# Reshaping a nanobody against a HIRAN domain protein

A phenylalanine in a loop, beside a stretch of β-strands, marks this site on the HIRAN domain-containing protein of *Azospirillum argentinense*.

Target sequence, possibly a single domain: MFEFAILAWKIDYSFTSNPGRFARGPYEEYQHLEVITRLVRPVRHAGKTVTVVLLGKRGTDAILNAPERSADTAPHVGTLTMRGEHRQYLGALPATAVWGLVAALGADKVRAITMNGTALSRGSASIHWISFTDALEPDEDPA

Starting nanobody: EVQLVESGGGVVQPGGSLRLSCVASRITIANNVMAWYRQTPGNQRDWLATILPRRPPEYADSVKGRFTVSRDNAKNTVYLQMNSLRPEDTALYYCRDEINSYWGQGTLVTVSS

The two are predicted to dock like this:
Amino acid sequence: MFEFAILAWKIDYSFTSNPGRFARGPYEEYQHLEVITRLVRPVRHAGKTVTVVLLGKRGTDAILNAPERSADTAPHVGTLTMRGEHRQYLGALPATAVWGLVAALGADKVRAITMNGTALSRGSASIHWISFTDALEPDEDPA
Amino acid sequence: EVQLVESGGGVVQPGGSLRLSCVASRITIANNVMAWYRQTPGNQRDWLATILPRRPPEYADSVKGRFTVSRDNAKNTVYLQMNSLRPEDTALYYCRDEINSYWGQGTLVTVSS
């Protein structure tokens, strides 16, 4: 379980036409929500700054019901990297969820992020659960 | 179906260089987030580098200064230039579409005398 306090955030958005035949359609969008956080749990990493990058997937609500698209890995929602000064979560959400989070962040109704996944191995963890809440849970005694 | 095909792996001596390629189909890489990972037996995949639209590339500390990620939008291809290779860089190297969660099948790099 990883828990983070939100410090700041910013959103970058672009909408573009696709000039080639490499894309699924004539238009693409790019959503990059960057949330600057301080890790609170586990205590051994507490105080470290972690950037949470949330990318918007196209395809909207169909993503939630789509079959797994990776042939070689179990489903997961993103990757947490804790290697030296590179401390980042990178994951994708439905595009509509990213906009909902931007609105909630702007209204100061999301102040904490929690994650669960595999243990850190060689500085990385596969995350299979991420949650956004209005408050951190009260601090438990440091281990 | 989105496909990512890595190539350029091989055997090199310590201190040598290799350039890996990742050719994408059914997605446009220009406005996508692409990354390189590597895996040794018995371990999960380690993140190495990420290339994002309109932002500087990001690197793991272990490869910063030795590896460079770039893209060629006309060829829909992402590259990993690997310099000053070490025996500990021996691994199976993967590219990944970070937005759509697709992996390539990997290309093997072996650094040995």

All structures were predicted, and each outcome reflects a computed assessment of the interface rather than a measurement. Numbering runs sequentially along each chain, without an antibody scheme.

At the start, the binder's CDR1 backbone hydrogen-bonded to that phenylalanine, target Phe22. CDR2 lay against target Tyr30 and His32, and CDR3 against target Leu55, Lys57 and Leu90. Every swap below was in the binder, and the starting design was the first lead.

## Mutant 1

Asn31 to Gly with Arg55 to Glu ranked lower than the start, and the mutant could not be placed reliably. Asn31 in CDR1 had only grazed the target, whereas Arg55 in CDR2 had formed a salt bridge with target Asp12. Reversing that charge plausibly caused repulsion, though the glycine may also have contributed.

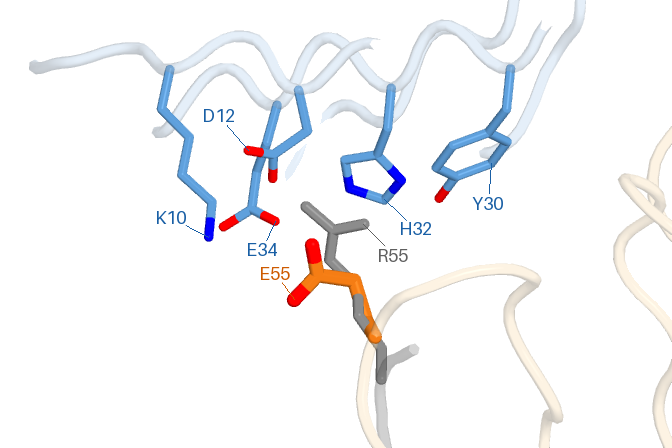
Arg55 to Glu near target Asp12, His32 and Glu34, with the old side chain gray, the new one orange and target residues blue. Only one of the repeated predictions is pictured each time, with dashes for its possible hydrogen bonds; a bond that most other predictions lack is treated as absent in the text.

## Mutant 2

Thr28 to Gly, Asn31 to Gly and Pro53 to Ala scored below the start, again with an uncertain binding position. Pro53 in CDR2 had rested on target Tyr30, while the CDR1 residues made only glancing contacts. Adding glycines and removing a proline may have made both loops too flexible.

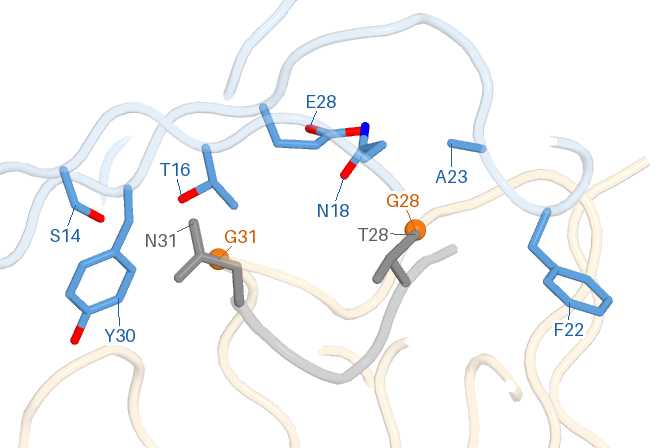
Thr28 to Gly and Asn31 to Gly near target Asn18, Phe22 and Glu28.

## Mutant 3

With Thr28 to Asp and Glu98 to Val, predicted binding was far stronger, and this became the current lead. Where threonine had brushed the target loop, Asp28 settled against Gly20 and Phe22 and hydrogen-bonded to the backbone of Arg21 and Phe22, despite the like charge of target Glu28 nearby. Carboxylates are good partners for backbone NH groups.

In CDR3, Glu98 had pressed a charged side chain against target Leu90; Val98 offered a nonpolar surface to both Leu90 and Leu55. The binder also shifted, bringing its Tyr37 onto target Thr79. Either swap, or both, could explain the gain.

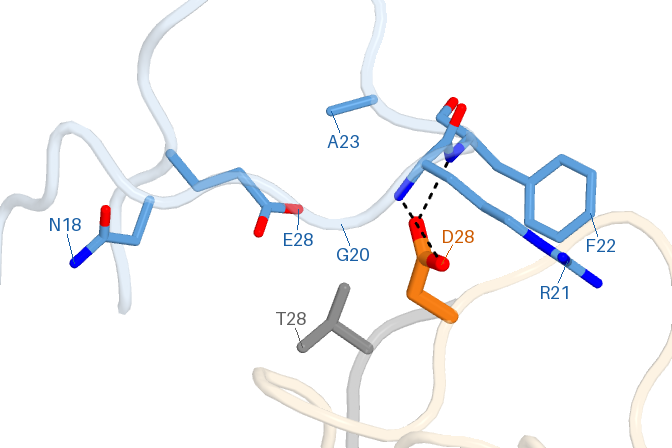
Thr28 to Asp beside target Gly20, Arg21, Phe22 and Ala23.

## Mutant 4

Asn100 to Asp with Tyr102 to Phe was predicted to bind worse than the current lead. In CDR3, position 100 traded contact with target Ile63 for a salt bridge to Lys57, while position 102 never engaged steadily. Binder Asp28 lost its hydrogen bonds to the target backbone, which may have outweighed the new charge pair.

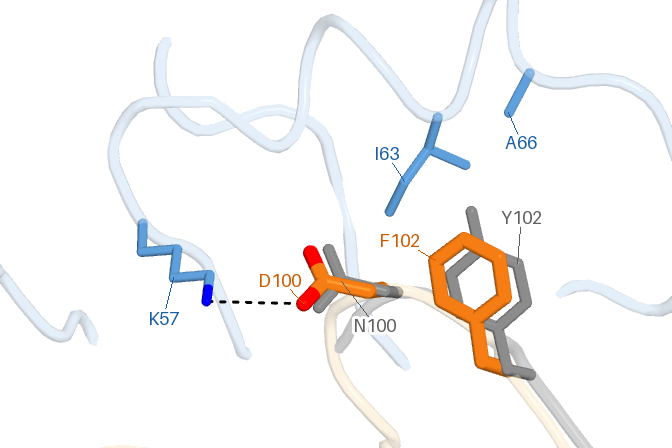
Asn100 to Asp and Tyr102 to Phe with target Lys57 and Ile63.

## Mutant 5

Asn31 to Gln, Val33 to Leu and Arg96 to Pro together ranked far lower. Gln31 lacked asparagine's hydrogen bonds to target Glu28 and Lys57. Leu33, also in CDR1, kept target Leu55 but exchanged Tyr30 for Leu90. Pro96 gave up arginine's faint contacts and may have strained the base of CDR3. The binder moved, losing its Tyr37 hydrogen bond to target Thr79.

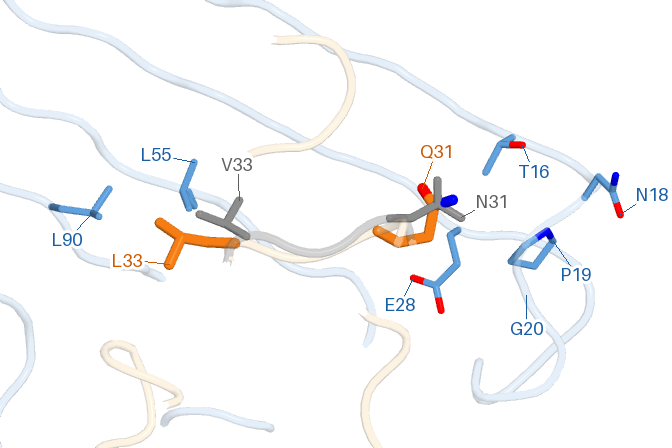
Asn31 to Gln and Val33 to Leu with target Glu28, Leu55 and Leu90.

## Mutant 6

Predicted binding was far weaker after Val33 to Tyr, Tyr59 to Leu and Arg96 to Pro.

Tyr33 met target Leu90 in place of Tyr30 and Leu55, and positions 59 and 96 lost their marginal contacts. The binder shifted again, taking its Tyr37 off target Thr79. Both this mutant and the previous one paired bulk at 33 with proline at 96, so those effects could not be separated.

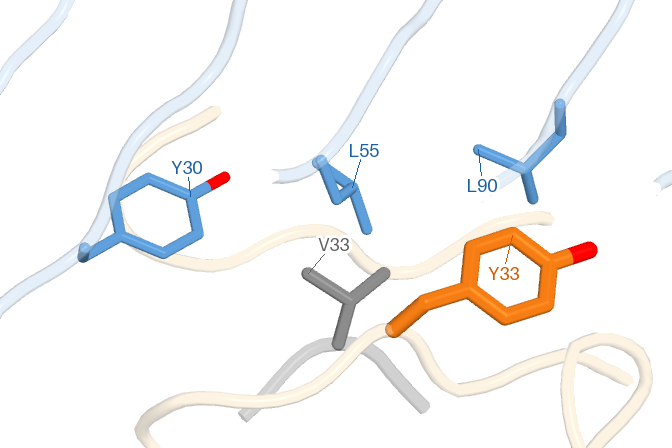
Val33 to Tyr among target Tyr30, Leu55 and Leu90.

## Mutant 7

Leu52 to Ile, Arg55 to Phe and Ser101 to Asn scored far below the current lead, yielding no dependable complex. In the lead, Leu52 touched target His32, Ser101 skimmed His76, and Arg55 formed salt bridges with target Asp12 and Glu34. Phenylalanine cannot pair with those acids, a likely but unisolated cause.

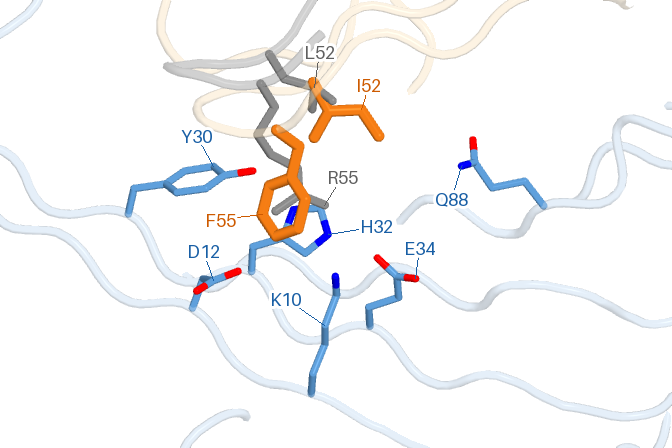
Arg55 to Phe and Leu52 to Ile near target Asp12, His32 and Glu34.

## Mutant 8

Arg26 to Gly with Arg55 to Thr also ranked far lower, and its placement was unresolved. Arg26 in CDR1 had made little contact with target Phe22, so suspicion fell mainly on Thr55, which was short and uncharged where arginine had reached the target's acids.

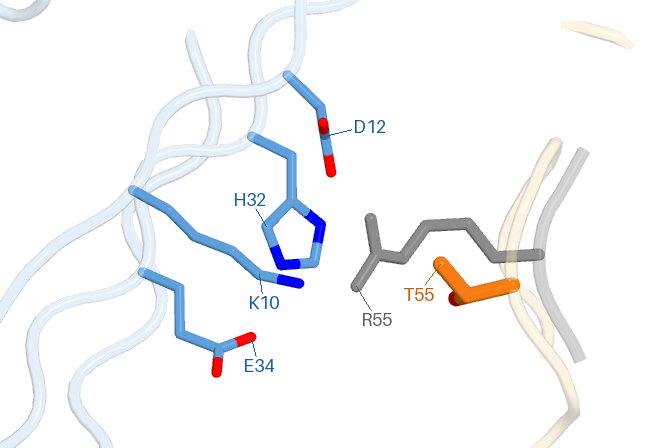
Arg55 to Thr near target Asp12, His32 and Glu34.

## Mutant 9

Asn31 to Gln and Val98 to Ile left predicted binding far weaker, although each added just one carbon. Gln31 lost the hydrogen bond to target Glu28, and Ile98 failed to keep valine's close fit against target Leu55 and Leu90. Binder Asp28 lost its backbone partners too, suggesting little tolerance for these changes in shape.

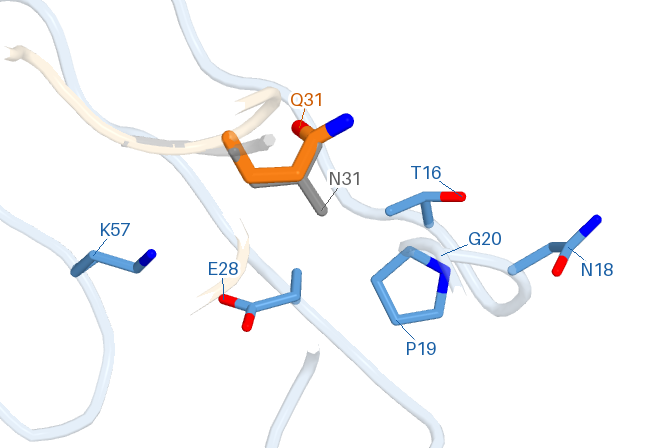
Asn31 to Gln with target Pro19, Glu28 and Lys57.

## Mutant 10

Ile27 to Met with Thr50 to Val scored below the current lead. Position 27 in CDR1 still only grazed target Phe22, while Val50 in CDR2 sat more firmly on target Leu90. Framework Gln44 exchanged packing for hydrogen bonds. These contacts did not explain the drop.

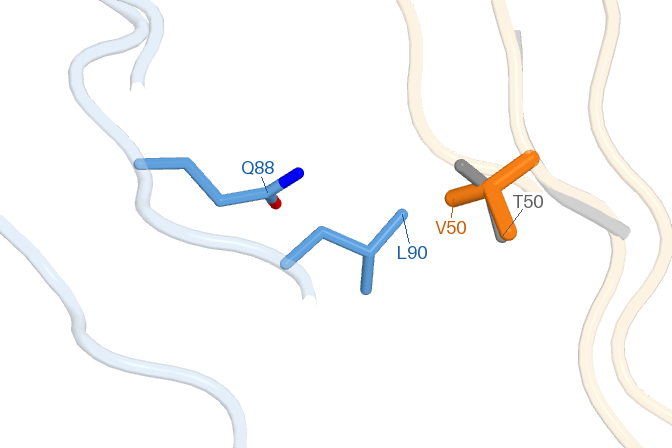
Thr50 to Val beside target Gln88 and Leu90.

## Mutant 11

Leu52 to Tyr and Pro53 to Leu ranked higher, and both were carried forward. These CDR2 positions kept their respective target partners, His32 and Tyr30, though larger side chains may have covered those rings better. Elsewhere, binder Arg96 gained a hydrogen bond to the backbone of target Leu90.

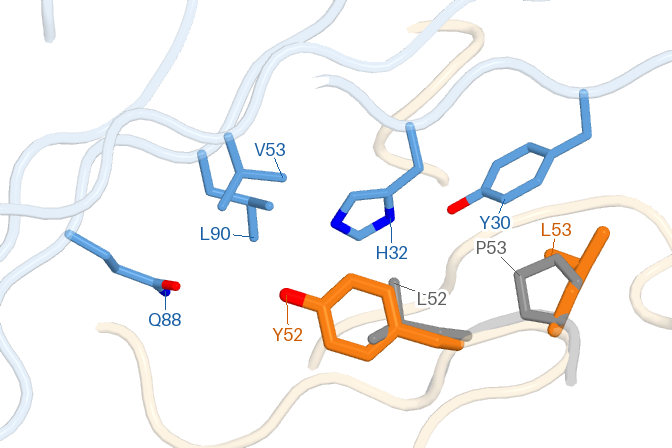
Leu52 to Tyr and Pro53 to Leu with target Tyr30 and His32.

## Mutant 12

Arg26 to Tyr, Asn32 to Ser and Ser101 to Asn gave a mutant predicted to bind better, which became the current lead. Asn101 in CDR3 hydrogen-bonded to the backbone of target His76, where serine had lacked a steady partner. Positions 26 and 32 contributed little directly before or after, but neighbouring Asp28 and Asn31 gained hydrogen bonds to target Ala23 and Asn18, respectively. Some benefit may therefore have been indirect.

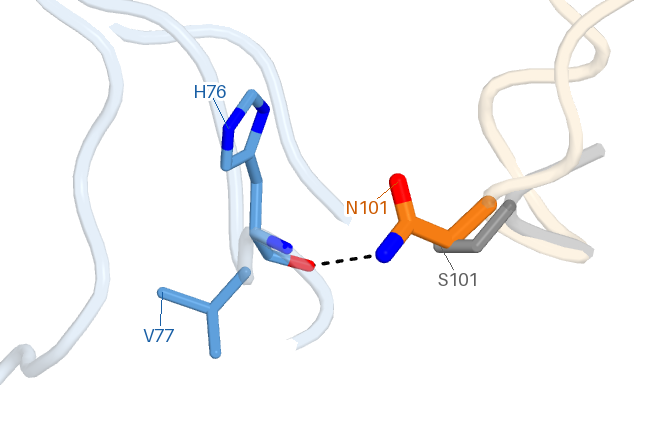
Ser101 to Asn beside target His76 and Val77.

## Mutant 13

Ile27 to Ala, Leu53 to Asn and Arg96 to Leu ranked lower than the new lead. Ala27 remained peripheral and Asn53 still touched target Tyr30, but leucine could not replace Arg96's hydrogen bond to target Leu90. That loss may have mattered, as may the lost link between binder Asn31 and target Lys57.

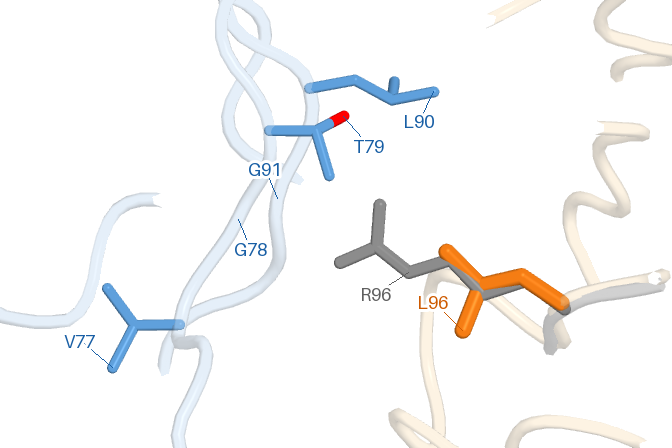
Arg96 to Leu near target Thr79, Leu90 and Gly91.

## Mutant 14

After Asp28 to Gln and Thr50 to Ser, predicted binding was weaker. Gln28 still lay against target Gly20 and Phe22 but lost the hydrogen bonds to that loop's backbone. Position 50 was marginal either way, making the missing carboxylate the likelier cause.

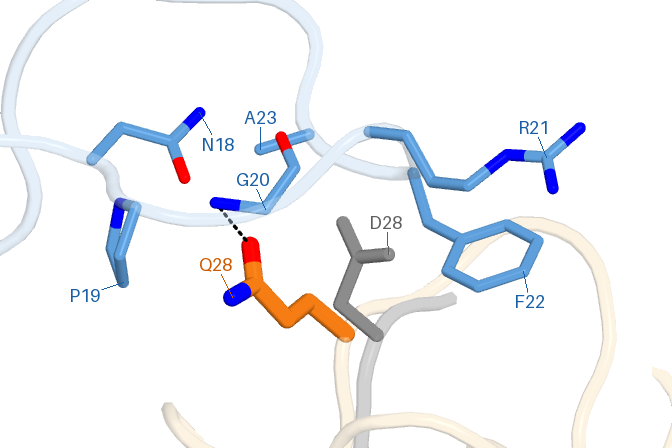
Asp28 to Gln with target Gly20, Arg21, Phe22 and Ala23.

## Mutant 15

Asp28 to Ile with Glu58 to His scored below the current lead. Ile28 contacted target Phe22 and Arg24, but its side chain could not hydrogen-bond. His58 in CDR2 stayed against target His86 without glutamate's hydrogen bond. Packing alone apparently did not replace the polar contacts.

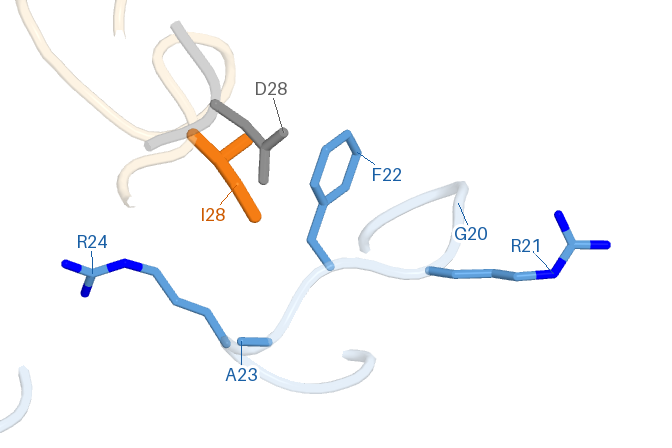
Asp28 to Ile near target Phe22 and Arg24.

## Mutant 16

Val33 to Ile and Thr50 to Arg ranked far lower, with no trustworthy arrangement to inspect. Val33 had fitted against target Tyr30 and Leu55, and Thr50 had skirted target Gln88 and Leu90. Extra bulk, or a charge beside the leucines, may have disrupted the fit.

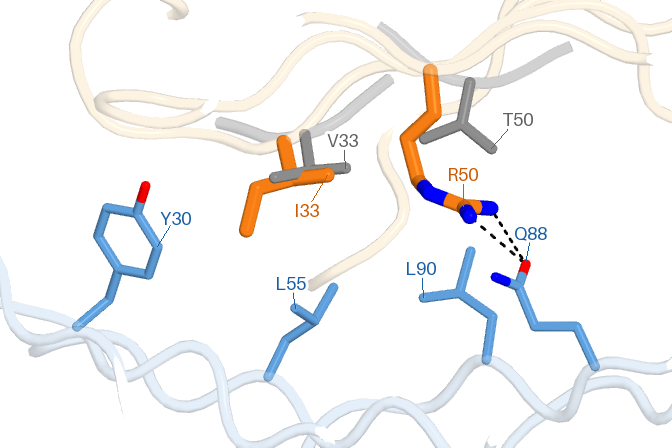
Val33 to Ile and Thr50 to Arg with target Tyr30, Leu55, Gln88 and Leu90.

## Mutant 17

Tyr52 to Trp with Arg96 to Asn was predicted to bind worse. Tryptophan kept target His32 and added Val53, Leu55 and Leu90. However, Asn96 lost the hydrogen bond to target Leu90, and binder Glu58 lost its bond to His86. Any benefit from the larger ring may have been masked.

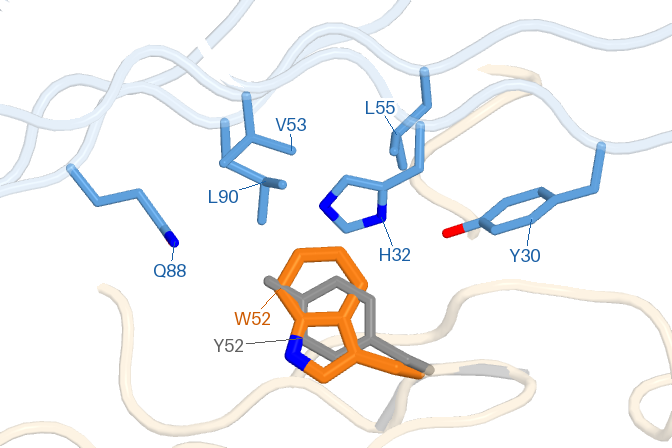
Tyr52 to Trp among target His32, Val53, Leu55 and Leu90.

## Mutant 18

Tyr26 to Leu, Asn31 to Tyr and Thr50 to Val scored below the current lead. Each added packing: Leu26 against target Phe22, Tyr31 against target Pro19 and Gly20, and Val50 against target Leu90. Hydrogen bonds to target Ser121 and His86 disappeared while others formed, so the contacts offered no clear explanation.

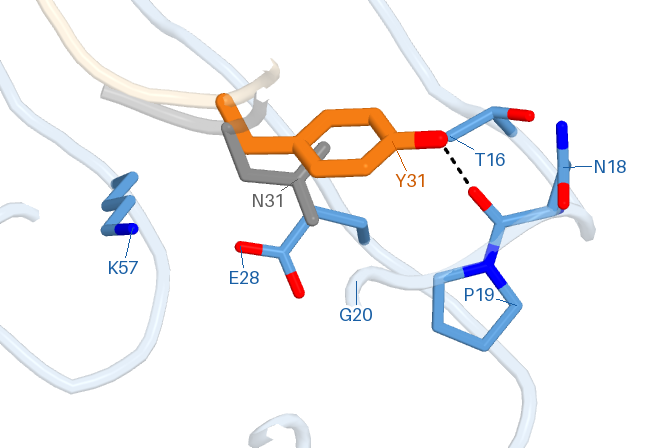
Asn31 to Tyr with target Asn18, Pro19, Gly20 and Glu28.

## What this target wants

The best design was mutant 12, which ranked far higher than the start. It carried Arg26 to Tyr, Thr28 to Asp, Asn32 to Ser, Leu52 to Tyr, Pro53 to Leu, Glu98 to Val and Ser101 to Asn.

Final sequence: EVQLVESGGGVVQPGGSLRLSCVASYIDIANSVMAWYRQTPGNQRDWLATIYLRRPPEYADSVKGRFTVSRDNAKNTVYLQMNSLRPEDTALYYCRDVINNYWGQGTLVTVSS

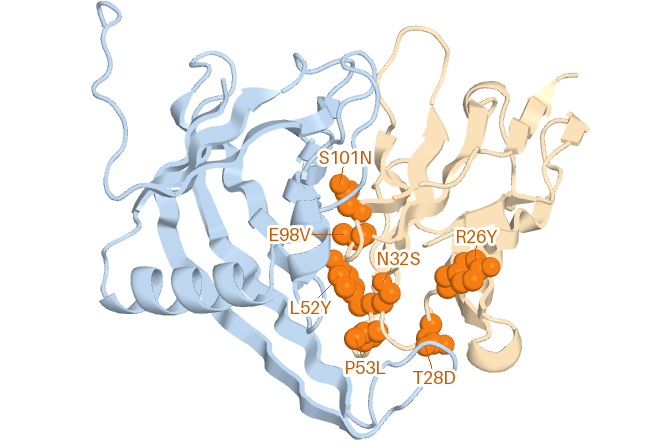
The final complex, with the target pale blue, the binder pale orange and side chains that differ from the start as orange spheres.

Because swaps always came in groups, preferences at single positions remain inferences. The predictions favored polar binder residues with specific partners: Asp28 for the backbone around target Phe22, Asn31 for target Asn18 and Glu28, and a positive Arg55 for target Asp12 and Glu34. Binder Arg96 and Asn101 reached the target backbone at Leu90 and His76.

Around target Tyr30, Leu55 and Leu90, they favored compact, nonpolar valines at binder positions 33 and 98, with Tyr52 and Leu53 covering target His32 and Tyr30. The framework took part too, placing Tyr37 on target Thr79 and Asp46 against target Arg122.

The predictions disfavored mutants that replaced binder Asp28, Asn31, Arg55 or Arg96, or enlarged either valine. Extra packing that came with the loss of established hydrogen bonds generally ranked lower.